Editing a nanobody against a GIY-YIG domain-containing protein, one design at a time

The target is the GIY-YIG domain-containing protein from Neisseria dumasiana.

Target sequence: MLATEQLAAFALPAPEAGGSWSVYLIWCDNQSLYCGITNRPEARFAAHLAGKGARYTRIRKPLSMRLVYENLSRPHALSAEIRIKQLTAAQKRQLWQLLPDFQTA

Starting nanobody, numbered sequentially along the chain: QVQLVESGGGLVQPGGSLRLSCVDSRSDSVFEIRNWYRQAPGKERELVAALHGLGRANYADSVKGRFTISRDNAKNTVYLQMRDLKPEDTAVYYCNLFDLANPGSTPWGQGTQVTVSS

The two are predicted to dock like this:
Amino acid sequence: MLATEQLAAFALPAPEAGGSWSVYLIWCDNQSLYCGITNRPEARFAAHLAGKGARYTRIRKPLSMRLVYENLSRPHALSAEIRIKQLTAAQKRQLWQLLPDFQTA
Amino acid sequence: QVQLVESGGGLVQPGGSLRLSCVDSRSDSVFEIRNWYRQAPGKERELVAALHGLGRANYADSVKGRFTISRDNAKNTVYLQMRDLKPEDTAVYYCNLFDLANPGSTPWGQGTQVTVSS
């Protein structure tokens, strides 16, 4: 884990295709937003829906997912995940509103 | 400066087209989500379009199929191409960005007026 002061100074890398990793948000039944990374977004969301994704989403039912970034290297996805997890709830909701639906029905 | 400058608005007839431009003086586009909002008189500002990593876009339902957001990185310019304009598209259009490194740091600009009327 990076210290908060280090994260405040952390420069995010340039957006470029460097791999297969995505950064995602899941909207949960308590209106909270869970952040993670994956190289298989469809399978990862299915695992969350089935109660096999994370402890948090077993407790708070996942309702929908949106991708924040795609096609990143794993280090770039991890860097973005760290920064997103430090956003306030209001900032995460603001970010959510800018994202397209994943697997639109 | 972090100020975004909108241009390209004007008066147009229904069915017409306009292309809005937004020049970003900073040139840094790392993990930023570029977006367009609009605000009609007496209404709240609403999201129109957003462009995030690797060119993927999100649109309000009312403009899907008619509006296209794009970016020219060489010119540090974000565009909103509007086609098949309707009177309900009349509004002041604002560009903005979500900067993951500094969320909420970009002030709103003056906007550019789009008026669609016969």

Every structure and every verdict on binding below comes from computation, not from a laboratory measurement.

1. The first design makes three edits to the starting nanobody, which serves as the template: Leu54→Ile + Phe98→Leu + Ala101→Met. Together they are predicted to impair binding strongly, so the template stays. In the template, Leu54 in CDR2 packs against target Glu70 and Asn71. In CDR3, Phe98 lies against Gln94, Leu95 and Leu98, while the backbone of Ala101 hydrogen-bonds to Arg83. The model finds no reliable placement for the edited binder, so its new contacts cannot be read, and the three edits cannot be told apart.

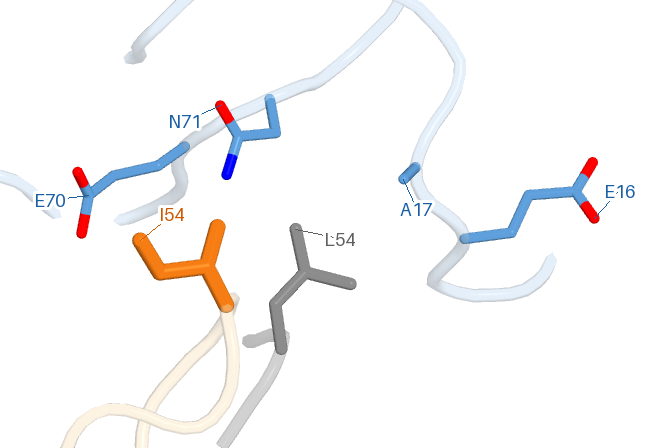
Leu54→Ile, shown on the template's pose near target Glu70 and Asn71, with the old side chain gray, the new one orange and the target's residues blue. Here and below, any dashes link polar atoms that lie close in one sampled model; the text goes by what most predictions agree on, which may be fewer bonds.

2. The next design carries a single framework edit, Leu47→Phe. It is computed to be unfavorable, and the template is kept. Both side chains pack on target Leu98, so the direct contact survives. The binder shifts, however: Val30 loses Pro15, and Phe31 gives up Pro13 and Leu72 while gaining Ala80. The larger aromatic ring may need more room than leucine does, at the expense of contacts in CDR1.

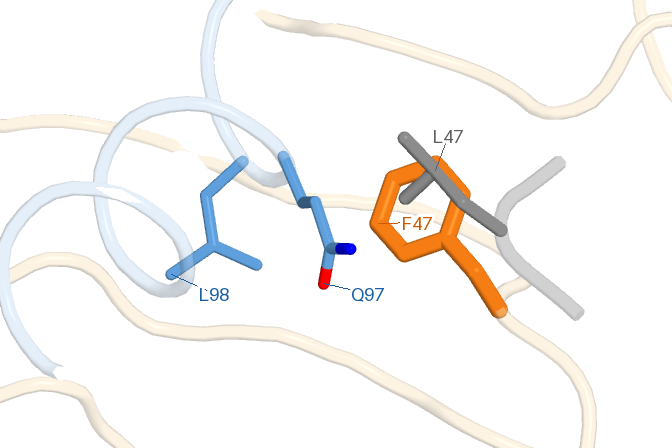
Leu47→Phe beside target Gln97 and Leu98.

3. This design changes the CDR3 residue Leu100→Phe. The edit is predicted to impair binding, and the template does not change. Leu100 touches target Leu12, Tyr69, Arg83, Ile84 and Leu87, and its backbone hydrogen-bonds to Arg83. With phenylalanine, the model no longer gives a dependable pose. Phenylalanine is also apolar, so size is the likelier problem: a bulky ring may not fit where leucine does.

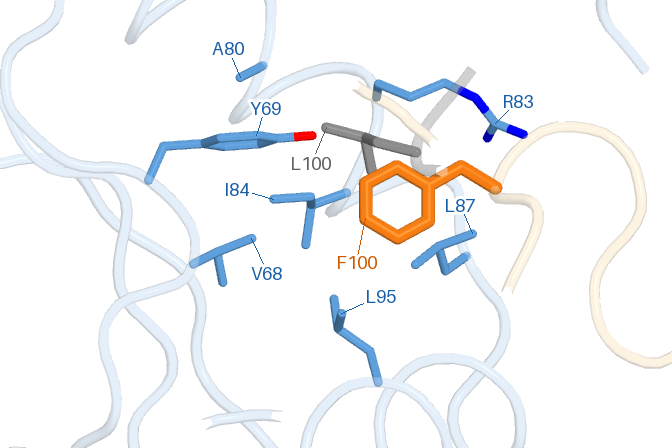
Leu100→Phe among target residues including Tyr69, Arg83, Ile84 and Leu87.

4. Here the edit is Ser29→Pro, in CDR1. It is computed to be unfavorable, so the template stays in place. Neither serine nor proline holds a steady contact with the target, but the neighbors suffer. Val30 loses Pro15, while Phe31 loses its packing on Leu72 and its backbone hydrogen bond to Tyr69. Proline is more rigid than serine, which may disturb this part of the loop.

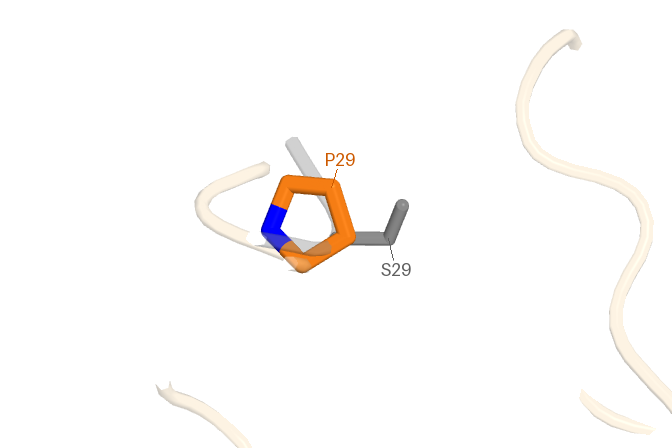
Ser29→Pro in CDR1, with no target residue close enough to be drawn.

5. This design returns to position 100 in CDR3 with Leu100→Gln. Binding is predicted to be strongly impaired, and the template is retained. The leucine being replaced sits among Leu12, Tyr69, Ile84 and Leu87, with Arg83 alongside. Glutamine is similar in length but polar, so it probably suits these largely apolar neighbors poorly. The model cannot place this variant with confidence, so no replacement contacts can be described.

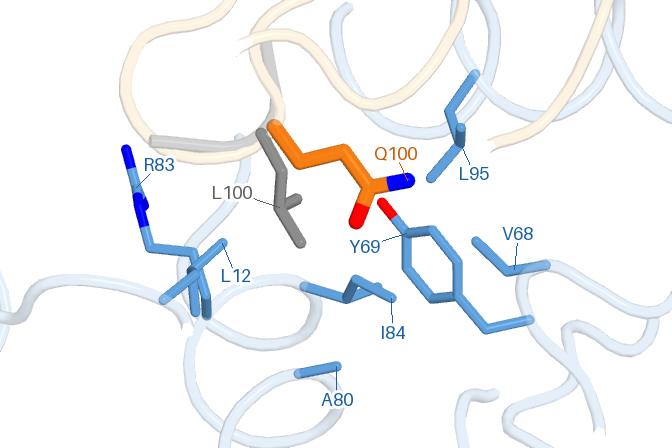
Leu100→Gln, shown on the template's pose near target Leu12, Tyr69, Arg83 and Ile84.

6. In CDR2, this design makes the edit His52→Leu. It is predicted to improve binding by a large margin and becomes the new template. The histidine side chain hydrogen-bonds to the backbone of target Val68 and packs on Pro100; leucine keeps only the packing. Elsewhere, the Arg56 side chain gains hydrogen bonds to the backbones of Leu67 and Val68, and Tyr37 reaches Leu98. Val30 loses Pro15 and Asn58 loses Leu99. Apolar leucine plausibly suits Pro100, while Arg56 takes over the polar contact with Val68.

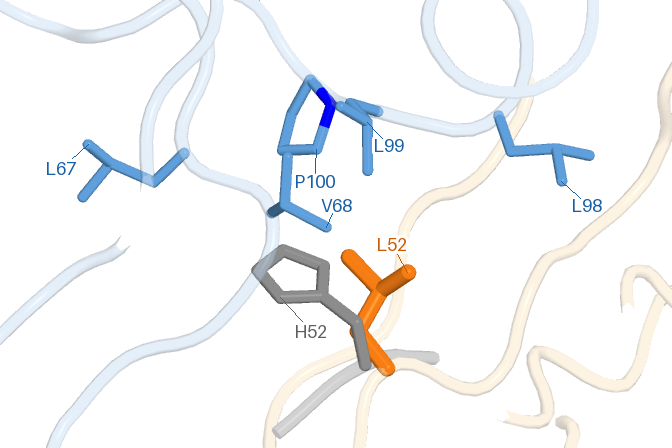
His52→Leu near target Leu67, Val68 and Pro100.

7. The CDR3 edit Phe98→His comes next. It is computed to be highly unfavorable, leaving the template as it was. In the current template, Phe98 packs on target Leu87, Gln91, Gln94, Leu95 and Leu98. Histidine is also aromatic, but smaller and more polar, which probably makes it a weaker partner for the three leucines. No trustworthy pose emerges for the variant, so the loss cannot be traced contact by contact.

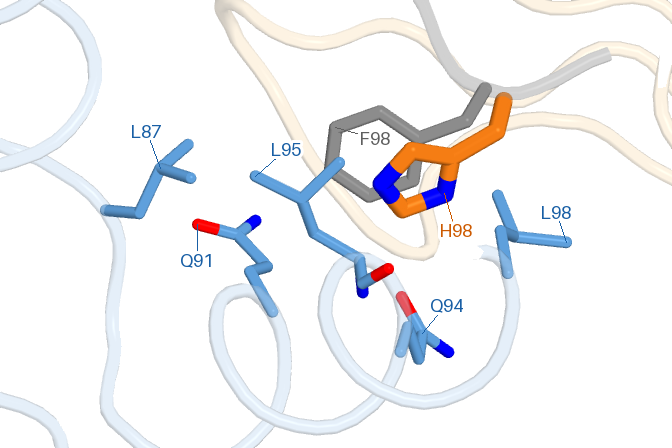
Phe98→His, shown on the template's pose near target Leu87, Gln91, Gln94, Leu95 and Leu98.

8. This design edits another CDR3 residue, Asn102→Leu. Predicted binding is essentially unchanged, and the template is not replaced. Asn102 only grazes target Leu7, and the leucine that replaces it makes no lasting contact. With so little at stake on either side of the edit, a neutral result is unsurprising.

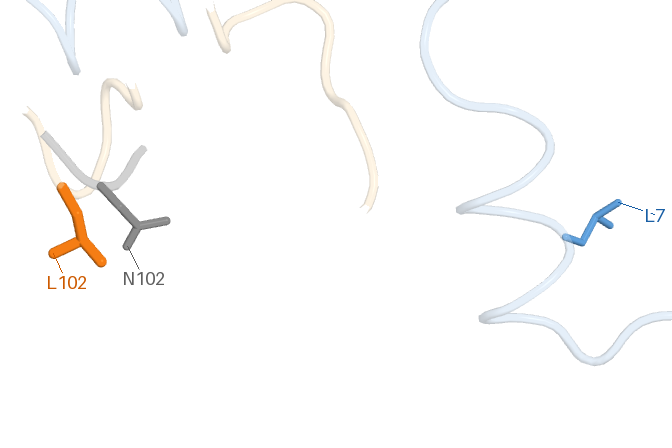
Asn102→Leu near target Leu7.

9. Three edits are made together here: Val30→Glu in CDR1 + Gly53→Asn in CDR2 + Thr106→Asn in CDR3. The combination is predicted to improve binding and is carried forward as the template. Val30 packs on target Ala11 and Leu12, contacts that Glu30 does not replace in this pose. Asn53 packs on Tyr69, and its side chain hydrogen-bonds to the backbone of Glu70, where glycine had no steady contact. Position 106 touches nothing before or after. Asn58 regains Leu99 and adds a hydrogen bond to its backbone, though Arg56 loses the one to Leu67. The new polar contact of Asn53 may help, but the edits are not separated.

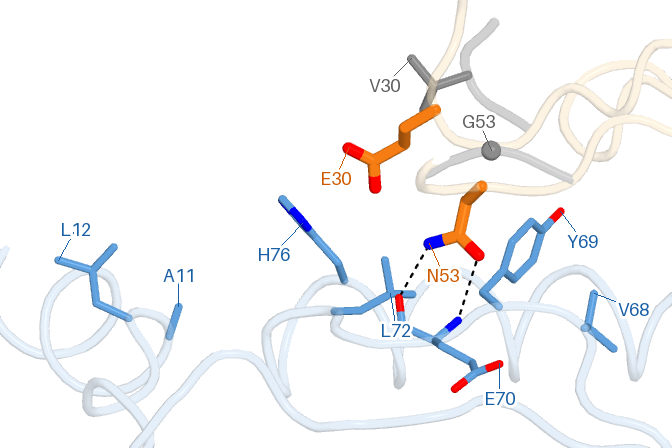
Val30→Glu and Gly53→Asn near target residues including Leu12, Tyr69, Glu70 and His76.

10. The next combination is Asn53→Phe + Leu54→Trp in CDR2, with Leu100→Ile in CDR3. It is computed to be highly unfavorable, and the template stands. Phe53 still packs on target Tyr69 but loses the hydrogen bond to the Glu70 backbone. Trp54 trades Asn71 for Tyr69. Ile100 keeps Tyr69 and gains Leu95, yet no longer packs on Ala80, Arg83, Ile84 or Leu87. Backbone hydrogen bonds from residues 100 and 101 to Arg83 appear, but Phe31 loses its own to Tyr69. The added bulk in CDR2 may be one cause; the individual contributions remain unknown.

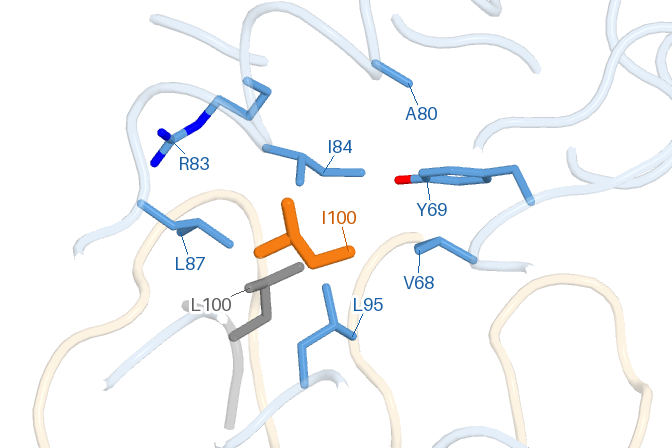
Leu100→Ile among target residues including Tyr69, Arg83, Ile84 and Leu95.

11. This design trims a CDR2 side chain with Leu54→Ala. The edit is predicted to improve binding, and the result becomes the template. Leucine packs on target Asn71, whereas the smaller alanine packs on both Glu70 and Asn71. The Arg56 side chain also recovers its hydrogen bond to the Leu67 backbone. Since both neighbors of position 54 are polar, a large apolar side chain probably has little to gain there.

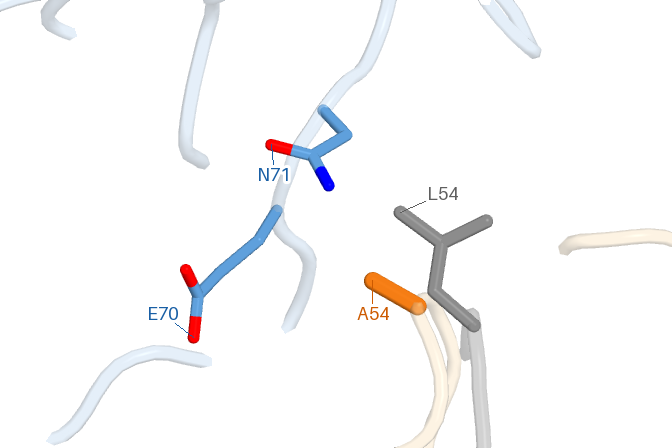
Leu54→Ala beside target Glu70 and Asn71.

12. Still in CDR2, the edit is Ala57→Thr. It is computed to be neutral, so the template is unchanged. Alanine makes no steady contact, and threonine does little more than brush target Pro100. Around it, Glu30 exchanges His76 for Leu72, and Ala54 loses Glu70. These small changes offer no clear gain or loss.

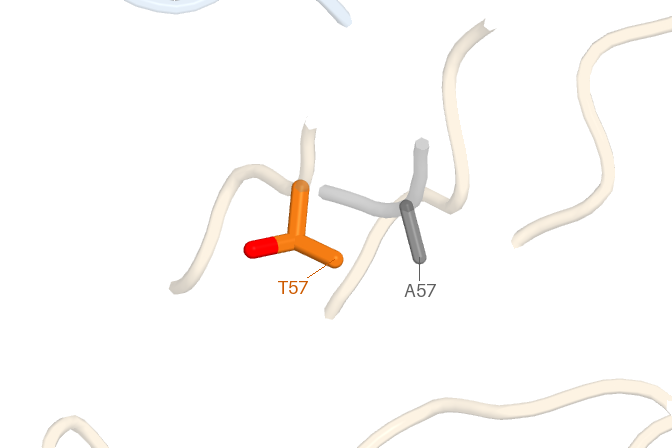
Ala57→Thr in CDR2, with no target residue close enough to be drawn.

13. Three regions change at once in Leu47→Tyr + Ala54→Ile + Phe98→Val. The set is predicted to impair binding severely, and the template is kept. Before the edits, Leu47 packs on target Leu98, Ala54 on Glu70 and Asn71, and Phe98 on Leu87, Gln94, Leu95 and Leu98. The variant has no reliable pose. Valine offers much less surface than phenylalanine, a plausible contributor, but the design does not isolate it.

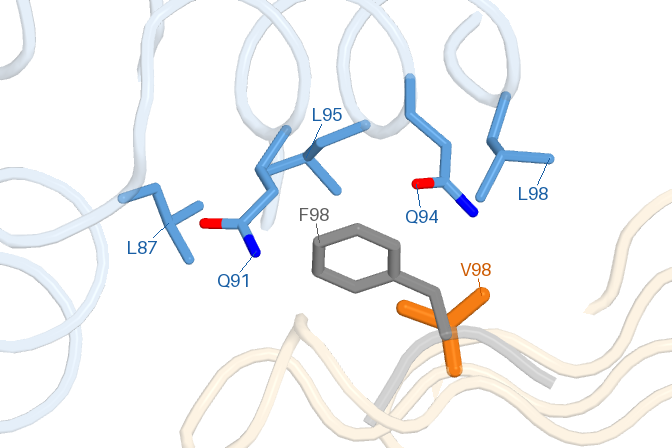
Phe98→Val, shown on the template's pose near target Leu87, Gln94, Leu95 and Leu98.

14. This design combines Asp28→Asn + Arg34→Asn in CDR1 with Ala101→Thr in CDR3. Predicted binding stays about level, and the template remains. Positions 28 and 34 have no steady target contact before or after, so removing their charges costs nothing visible at the interface. Thr101 packs on target Arg83, which Ala101 scarcely meets, but this extra contact brings no computed benefit to the set.

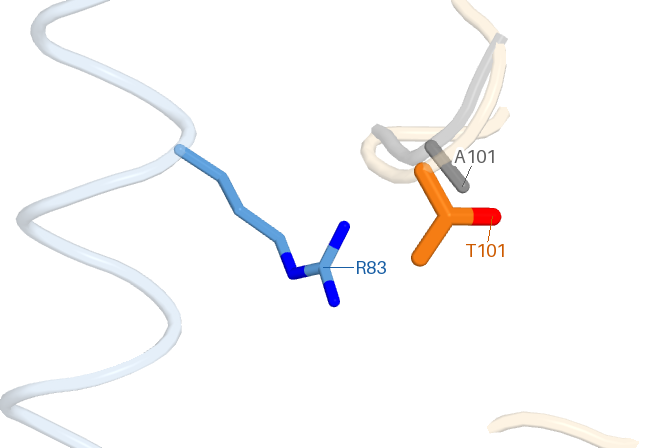
Ala101→Thr beside target Arg83.

15. Here the edits are Asn53→Leu in CDR2 + Phe98→Ile + Ala101→Trp in CDR3. Together they are computed to be highly unfavorable, and the template holds. Asn53 stands to lose a side-chain hydrogen bond to the Glu70 backbone, which leucine cannot make, and Phe98 its aromatic packing on the target's leucines. Trp101 is far bulkier than alanine. With no dependable pose, the damage cannot be assigned to any one of them.

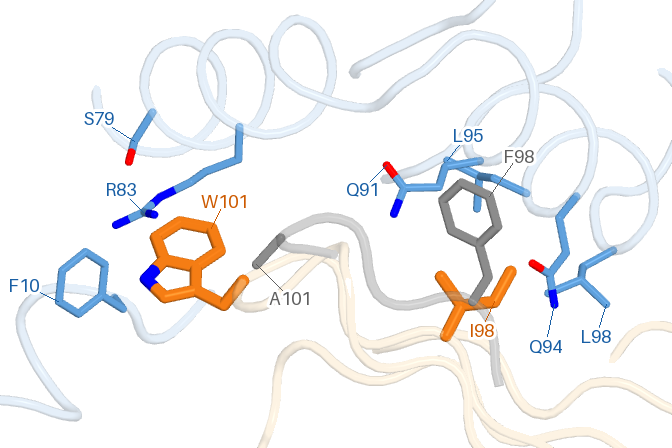
Phe98→Ile and Ala101→Trp near target residues including Arg83, Gln91, Leu95 and Leu98.

16. The edit in this design is Glu32→Asn, in CDR1. It is predicted to leave binding much as it was, so the template is not replaced. Neither side chain holds a steady contact with the target. Nearby, Glu30 swaps His76 for Pro15, while Phe31 and Leu100 each pick up Leu12. The shuffled contacts do not add up to a predicted advantage.

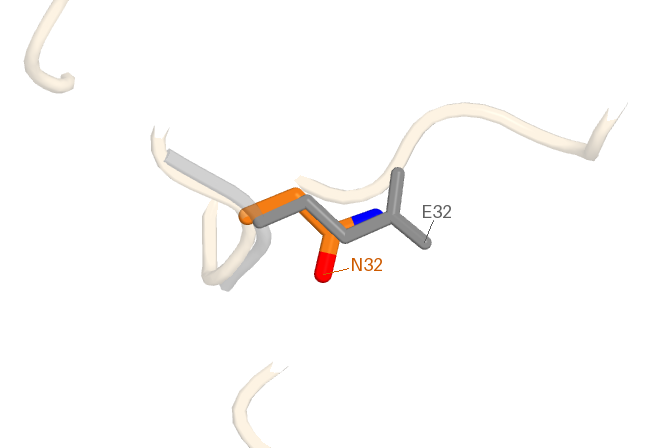
Glu32→Asn in CDR1, with no target residue close enough to be drawn.

The best design overall is therefore the template from design 11, carrying Val30→Glu, His52→Leu, Gly53→Asn, Leu54→Ala and Thr106→Asn. It is predicted to bind far better than the starting nanobody.

Final sequence: QVQLVESGGGLVQPGGSLRLSCVDSRSDSEFEIRNWYRQAPGKERELVAALLNAGRANYADSVKGRFTISRDNAKNTVYLQMRDLKPEDTAVYYCNLFDLANPGSNPWGQGTQVTVSS

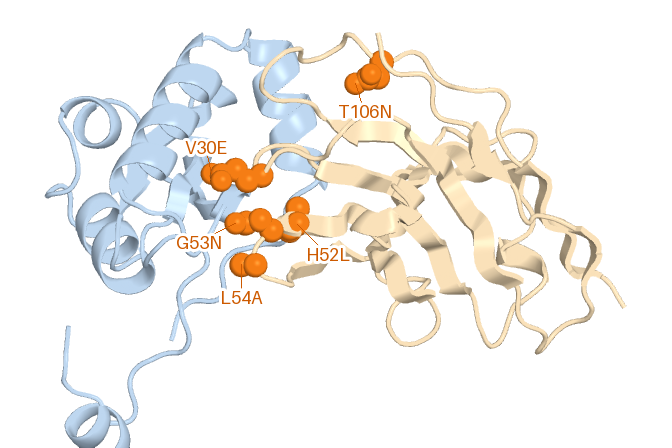
The whole final complex, with the target pale blue, the binder pale orange and the side chains that differ from the start shown as orange spheres.

What this target wants from a binder, as far as the predictions go, is an apolar core with well-placed polar contacts at its edge. In CDR3, they favor Phe98 against the target's Leu87, Leu95 and Leu98: histidine alone does badly, and leucine, valine and isoleucine appear only in failed combinations. They also favor Leu100 near Tyr69, Ile84 and Leu87, where phenylalanine and glutamine each do worse alone. Leu47 is best left in place against Leu98, since phenylalanine is unfavorable and tyrosine occurs only in a failed set.

In CDR2, an apolar Leu52 suits Pro100, and a small Ala54 suits the polar surface at Glu70 and Asn71. Asn53 looks useful for its hydrogen bond to the Glu70 backbone, though it was never tested alone. Arg56, never edited, forms a salt bridge with Glu70 and hydrogen bonds to the backbones of Leu67 and Val68, so keeping its positive charge seems prudent. In CDR1, Glu30 meets His76 in the final pose, but its own contribution is unproven, and proline at position 29 is best avoided. Edits at positions that hardly touch the target, such as 32, 57 and 102, are predicted to change little.